A protein surface that mixes exposed backbone, greasy side chains and opposite charges poses a chemical problem: a binder has to cover it while replacing the hydrogen bonds that water supplied. The site considered here was such a surface, on large ribosomal subunit protein uL23 from Phycisphaeraceae, and the binder was a nanobody. No experiment contributed to this account, and its structures and binding outcomes were all computed.

Target: MLDATQIIKRPIITEKTTWEAGSRNRYAFEIHKDATKPQVAASIAKLYGVRVESVATMNRKGEAKRNRYGTTTTPTVKRAIVQLHAEDSIDLY

Starting nanobody: EVQLVESGGGLVQAGGSLRLSCVASGITLGYYPHAWYRQPPGNERDWVATINSKRTYYADSVKGRFTVSRDNAKNTLYLQMNSLEPEDTATYYCWDVLYRIWGQGTLVTVSS

Predicted starting complex, target first:
């Protein structure tokens, strides 16, 4: 079974995700491709010490790259959007 | 280079106490969440406790017996373990969520 450190790979930090964290208490993470919503919720709680209200997951299609032998595709990236309890937050900096 | 070094493990009789330390170098523990995990012999690594800027969280099996804390002046994370039981026998690791690193671990053996 994957543990929390394998399920949650890294936070995704962009202008949009930073705004969502500050405004909506929602946080974006890259997650293991086989992670389920309950696994993500439990893992975030254990890693960050916060209460999770909901999780949405999505796959982000890999990017095609050309090289001298043809076209390759970078791996599909699985994301989770995690909504925290109003009293909790995550400091990512 | 960022390192976490655990210490304080050893052999203790059931009902005893130990305090584990995790000294960080190359990073400042600060406000970032940090956690203790343990790996019992022959088993998967289990979450024990997490500390962040607001509160502490514990696995049900250790609530009331273990206390996680940190000392920013020494850049050190602590796990105070009281009322130890043989089931607490494991290698204990600290975890840094930002750098995604483990320490080398410190072995705790609790005998009956």
């Amino acid at each position: 079974m994957l543990d929390a450190t394998q399920i949650i790979k890294r936070p995704i930090i962009t202008e949009k995700t930073t705004w969502e964290a500050g405004s909506r208490n929602r946080y974006a993470f890259e997650i293991h491709k086989d992670a389920t919503k309950p696994q993500v919720a439990a893992s975030i709680a254990k890693l960050y010490g916060v209460r999770v209200e909901s999780v949405a997951t999505m796959n982000r299609k890999g990017e095609a790259k050309r090289n001298r032998y043809g076209t390759t595709t970078t791996p599909t990236v699985k994301r989770a959007i995690v909504q925290l309890h109003a009293e909790d937050s995550i400091d990512l900096y | 280079e960022v390192q976490l070094v655990e210490s304080g493990g050893g052999l203790v009789q059931a009902g005893g106490s130990l305090r584990l330390s995790c000294v960080a170098s190359g990073i400042t523990l600060g406000y970032y969440p940090h956690a203790w995990y343990r790996q019992p012999p022959g088993n998967e690594r289990d979450w024990v406790a997490t500390i962040n800027s607001k509160r502490t969280y514990y696995a049900d099996s250790v609530k009331g017996r273990f206390t996680v804390s940190r000392d920013n002046a020494k850049n050190t994370l602590y796990l105070q373990m009281n009322s130890l039981e043989p089931e607490d026998t494991a290698t204990y690791y600290c975890w840094d969520v930002l750098y995604r690193i483990w320490g080398q671990g410190t072995l705790v053996t609790v005998s009956s």

Residues were numbered sequentially along each chain, without an antibody numbering scheme. At the start, the nanobody's CDR loops gathered around a helix end and the following loop of the target, Lys46 to Gly49. Its CDR3 and framework also reached the target's N-terminal stretch, around Thr5. This design was the first running best.

Step 1, Y57K+V97T, lowered predicted affinity. Tyr57 in CDR2 had rested on the target's Gly49 and hydrogen-bonded to its backbone, while Val97 in CDR3 had leaned on the target's Tyr48. The variant could not be placed reliably, so its contacts were unknown. A charged lysine may have been a poor cover for glycine.

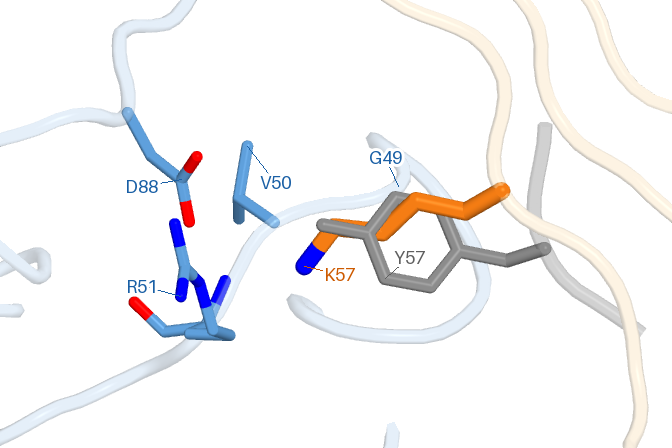
Y57K near the target's Gly49, Arg51 and Asp88, with the old side chain gray, the new one orange and target residues blue. Throughout, dashed lines are the polar contacts of just the one model drawn; the text follows the consensus of the predictions, so the two can differ.

In step 2, R55G+R100K, computed binding went down. Arg55 in CDR2 had formed a salt bridge with the target's Asp88, despite the target's positive Arg51 nearby. Arg100 in CDR3 had hydrogen-bonded to the target backbone at Thr5, Ile8 and Lys9. No dependable pose emerged, but glycine cannot form a salt bridge, and lysine lacks arginine's broad array of donors.

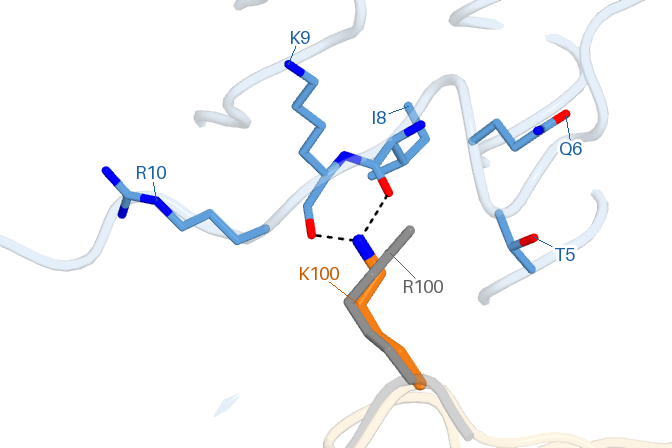
R100K beside the target's Thr5, Ile8 and Lys9.

Step 3, K54Y+R55K+V97F, ranked worse and left the binding geometry uncertain. Lys54 in CDR2 had only grazed target residues Glu87 to Ser89. The binder kept its charge at 55 with a different reach, and put a large ring where valine had met the target's Tyr48. Any of these edits could have been responsible.

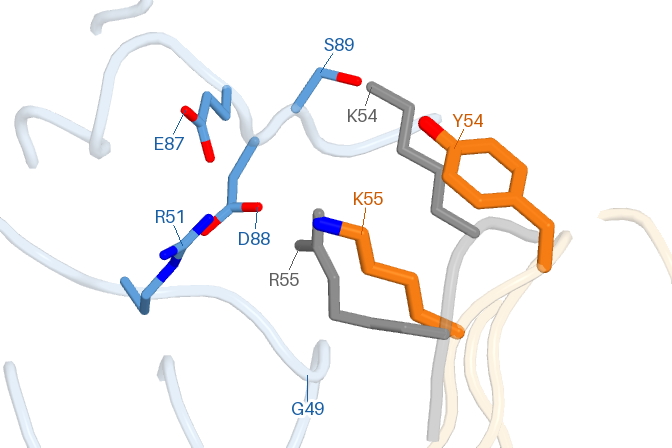
R55K and K54Y, laid onto the earlier design's pose, near the target's Arg51, Glu87 and Asp88.

Y31N+N52R, step 4, brought a predicted loss. Tyr31 in CDR1 had held no lasting contact, whereas Asn52 in CDR2 had hydrogen-bonded to the target backbone at Tyr48 and Gly49. Arginine was plausibly too long to do the small amide's job, though no trustworthy pose was available to check.

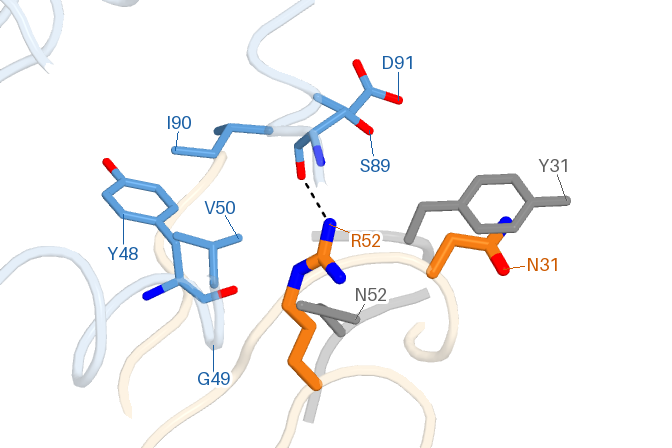
N52R and Y31N with the target's Tyr48, Gly49 and Asp91.

With Y32K+T50S+N52L in step 5, predicted affinity fell, again without a settled pose. Tyr32 in CDR1 had just brushed the target's Asp91, and Thr50 in CDR2 had hydrogen-bonded to the backbone of the target's Lys46. Serine kept a hydroxyl but gave up a methyl. Leucine could not supply asparagine's side-chain hydrogen bonds, which perhaps mattered more.

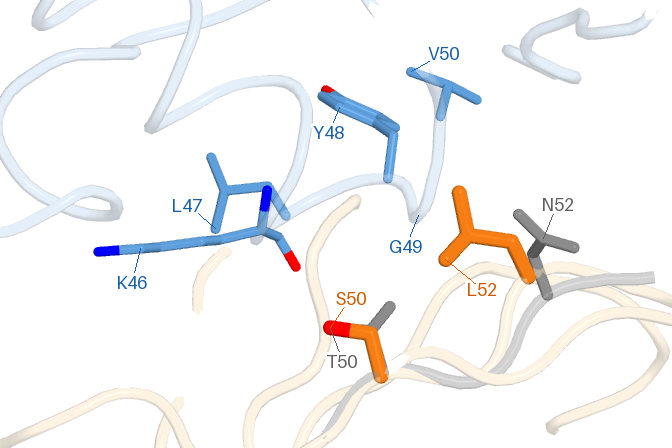
N52L and T50S, laid onto the earlier design's pose, beside target residues Lys46 to Val50.

Step 6, Y32Q+Y57L+V97T, produced a large predicted gain and became the running best. The binder's Thr97 stayed against the target's Tyr48 and added both contact with the target's Leu47 and a hydrogen bond to its backbone. Threonine has roughly valine's shape, so it could plausibly add a donor without crowding. The binder's Leu57 still covered the target's Gly49, although tyrosine's hydrogen bond was gone. The binder's Gln32 lightly touched the target's Asp91 and Tyr93, and framework Glu44 settled against the target's Met1. V97T had also been part of the loss in step 1, so the credit belonged to the combination.

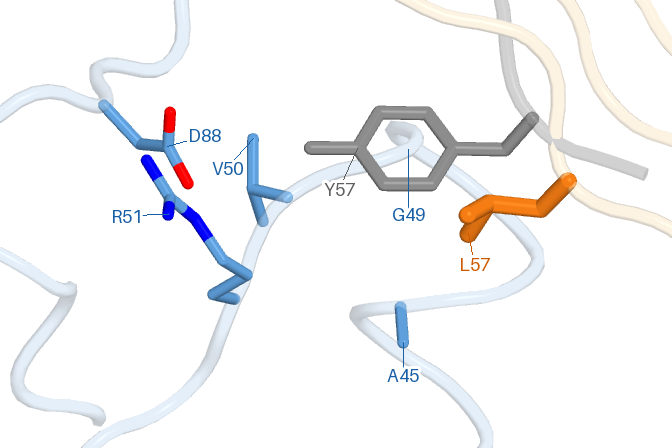
Y57L near the target's Ala45, Gly49 and Arg51.

Computed binding went down sharply in step 7, T50D+T97V, and the pose became unreliable. The binder's Thr50 and Thr97 had hydrogen-bonded to the target backbone at Lys46 and Leu47, respectively. Helix ends of this kind expose carbonyl oxygens, which need donors. Valine has no side-chain donor, and aspartate would probably have been repelled.

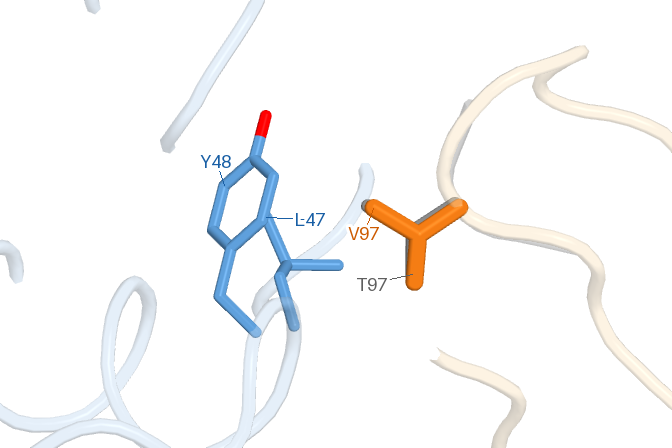
T97V, laid onto the earlier design's pose, beside the target's Leu47 and Tyr48.

Step 8, Y31S+L57I, ranked better and was carried forward. The binder's Ser31, like the tyrosine before it, stayed clear of the target, and its Ile57 covered the target's Gly49 as leucine had. Elsewhere, the binder's Gln32 gained a hydrogen bond to the backbone of the target's Tyr93. The benefit may have been indirect, since contacts at the edited positions did not explain it.

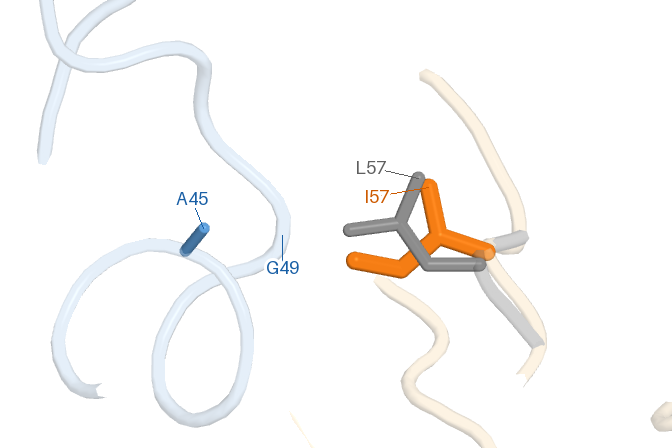
L57I beside the target's Ala45 and Gly49.

P33S+N52R gave a large predicted loss in step 9, with no credible placement. Pro33 in CDR1 had lain against the target's Tyr48, and serine offered less nonpolar surface and less rigidity. As in step 4, arginine replaced the asparagine that bonded to the target backbone at Tyr48 and Gly49.

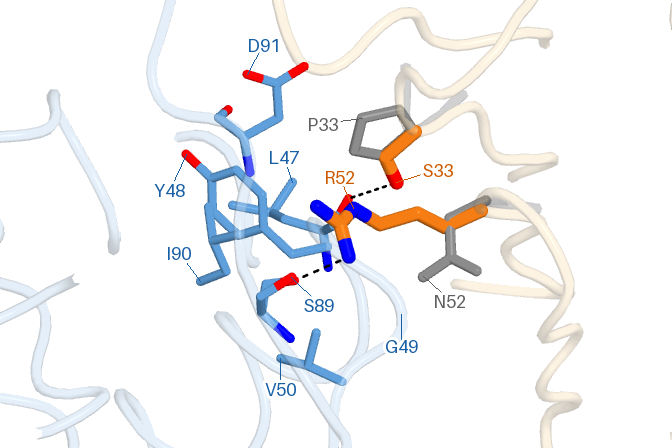
N52R and P33S around the target's Tyr48 and Gly49.

In step 10, T50N+R55T, predicted affinity fell steeply. The binder's Thr50 had both touched and hydrogen-bonded to the target's Lys46. Its Arg55 by now reached the target backbone at Gly49 as well as the charge of Asp88. The new contacts were unresolved, but asparagine would place a donor differently, and threonine was short and uncharged.

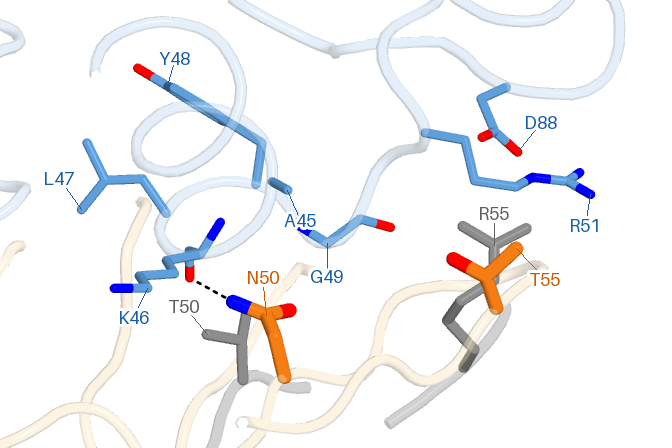
T50N and R55T near the target's Lys46, Gly49 and Asp88.

Step 11, R55D+W95S+T97M, ranked far worse and yielded no firm pose. Aspartate put a negative charge where the binder had paired with the target's Asp88. Serine removed the ring of Trp95 in CDR3, which had spanned the target's Thr5 and Leu47, and methionine removed the binder's hydroxyl at 97. Each was a plausible cause.

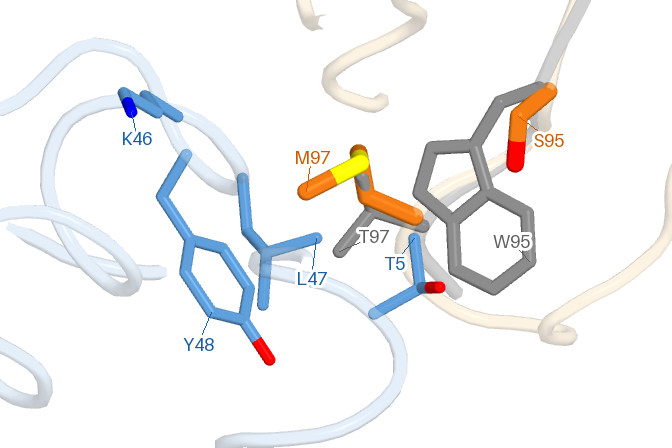
T97M and W95S, laid onto the earlier design's pose, with the target's Thr5, Leu47 and Tyr48.

For N52T+I57F+T97L, step 12, computed binding dropped a long way. The edits shortened the binder's polar group near the target's Tyr48 and Gly49, enlarged its cover over Gly49, and removed its donor to the target's Leu47. With the pose in doubt, lost hydrogen bonds could not be told apart from crowding.

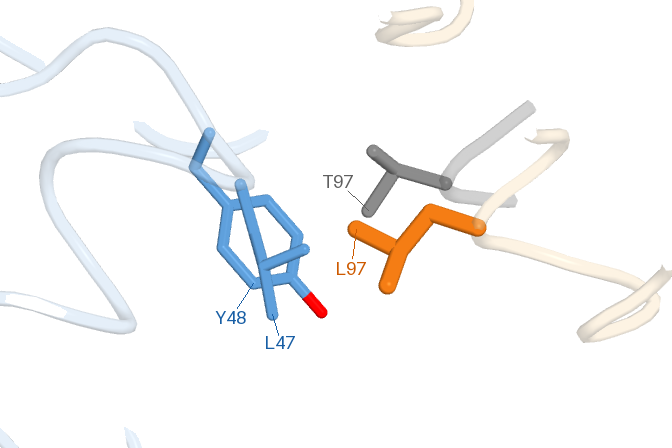
T97L beside the target's Leu47 and Tyr48.

Predicted affinity rose in step 13, L98R+Y99H, making this the running best. Leu98 in CDR3 had rested on Tyr93, the target's C-terminal residue. Arginine kept that contact and added a hydrogen bond to its backbone, probably because a long aliphatic stem ending in donors could do both jobs. The binder's Gln32 switched its hydrogen bond from the target's Tyr93 to Asp91. At binder position 99, neither tyrosine nor histidine made steady contact.

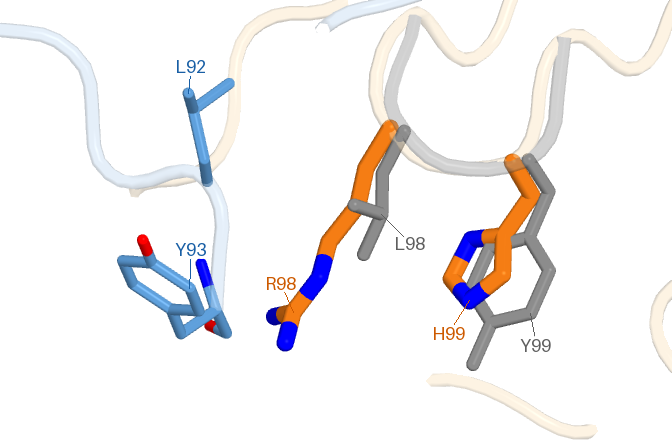
L98R and Y99H near the target's Leu92 and Tyr93.

Step 14, P33R+T97S, led to a large predicted loss and an undetermined pose. A long cation replaced the binder's compact proline against the target's Tyr48. Serine retained the hydroxyl at binder position 97 but lacked threonine's methyl, so both edits may have spoiled the fit around that ring.

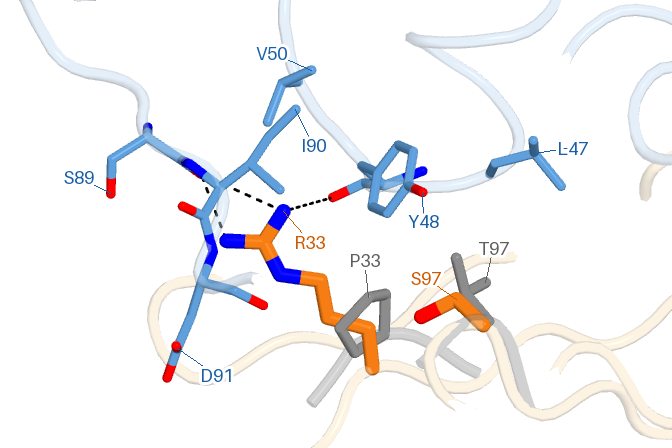
P33R and T97S around the target's Leu47 and Tyr48.

Q32Y+T97V, in step 15, ranked worse. The binder's Val97 still touched the target's Leu47 and Tyr48 but lost the backbone hydrogen bond. Its Tyr32 lay against the target's Asp91 and bonded to that residue's backbone. The binder's Arg98 gained a salt bridge with the target's Asp91, while framework Arg45 lost one with the target's Asp3. The result fitted a useful role for the hydroxyl at 97 without isolating it.

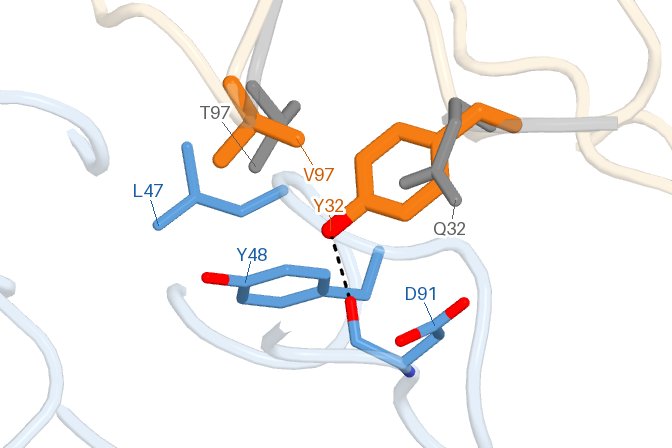
T97V and Q32Y with the target's Leu47, Tyr48 and Asp91.

With K54P+R98S in step 16, computed binding went down markedly. The binder's Lys54 had been hydrogen-bonding to the backbone of the target's Glu87, and its Arg98 had held the target's Tyr93. Neither replacement kept a lasting contact. The binder also lost hydrogen bonds from Gln32 to the target's Asp91 and from Asn52 to the target's Gly49, although its Arg55 came to rest on the target's Arg51. The loosening thus appeared to spread beyond the edits.

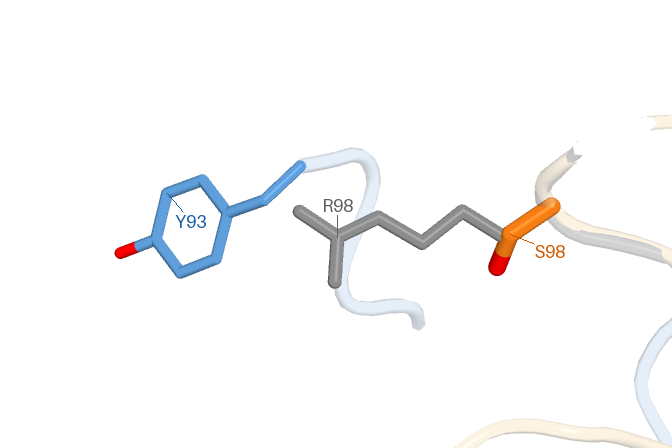
R98S beside the target's Tyr93.

The best design overall came from step 13. It carried Y31S+Y32Q+Y57I+V97T+L98R+Y99H, had a confidently modelled interface and ranked far better than the start.

Final nanobody: EVQLVESGGGLVQAGGSLRLSCVASGITLGSQPHAWYRQPPGNERDWVATINSKRTIYADSVKGRFTVSRDNAKNTLYLQMNSLEPEDTATYYCWDTRHRIWGQGTLVTVSS

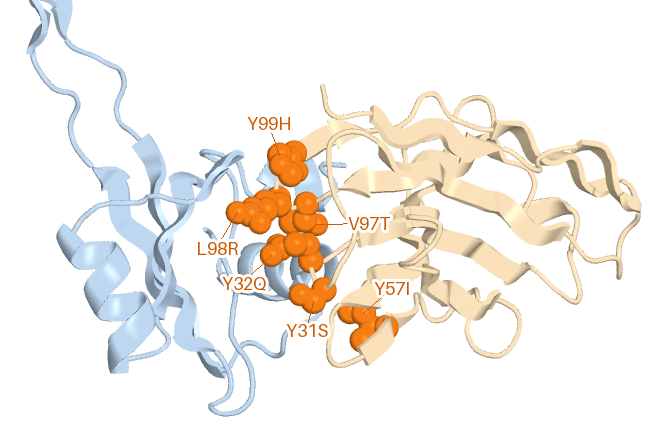
The final complex, with the target pale blue, the binder pale orange and the side chains that differ from the start as orange spheres.

The predictions favored a binder that met the target backbone from Lys46 to Gly49 with compact polar side chains, namely Thr50, Asn52 and Thr97. Around these sat the binder's nonpolar Pro33 on the target's Tyr48, Ile57 on its Gly49, and Trp95 across its Thr5 and Leu47. At the margins, the favored design used long hydrogen-bond donors: Arg55 for the target's Asp88, Arg98 for its Tyr93, Arg100 for its backbone at Thr5, Ile8 and Lys9, Lys54 for its Glu87 backbone, and Gln32 for its Asp91.

The predictions disfavored variants that put bulk or charge at binder positions 33, 50 or 52, gave up an established Thr97, or shortened those arginines. Because every step combined edits, these preferences were inferences about individual positions, best supported where repeated outcomes and modelled contacts agreed.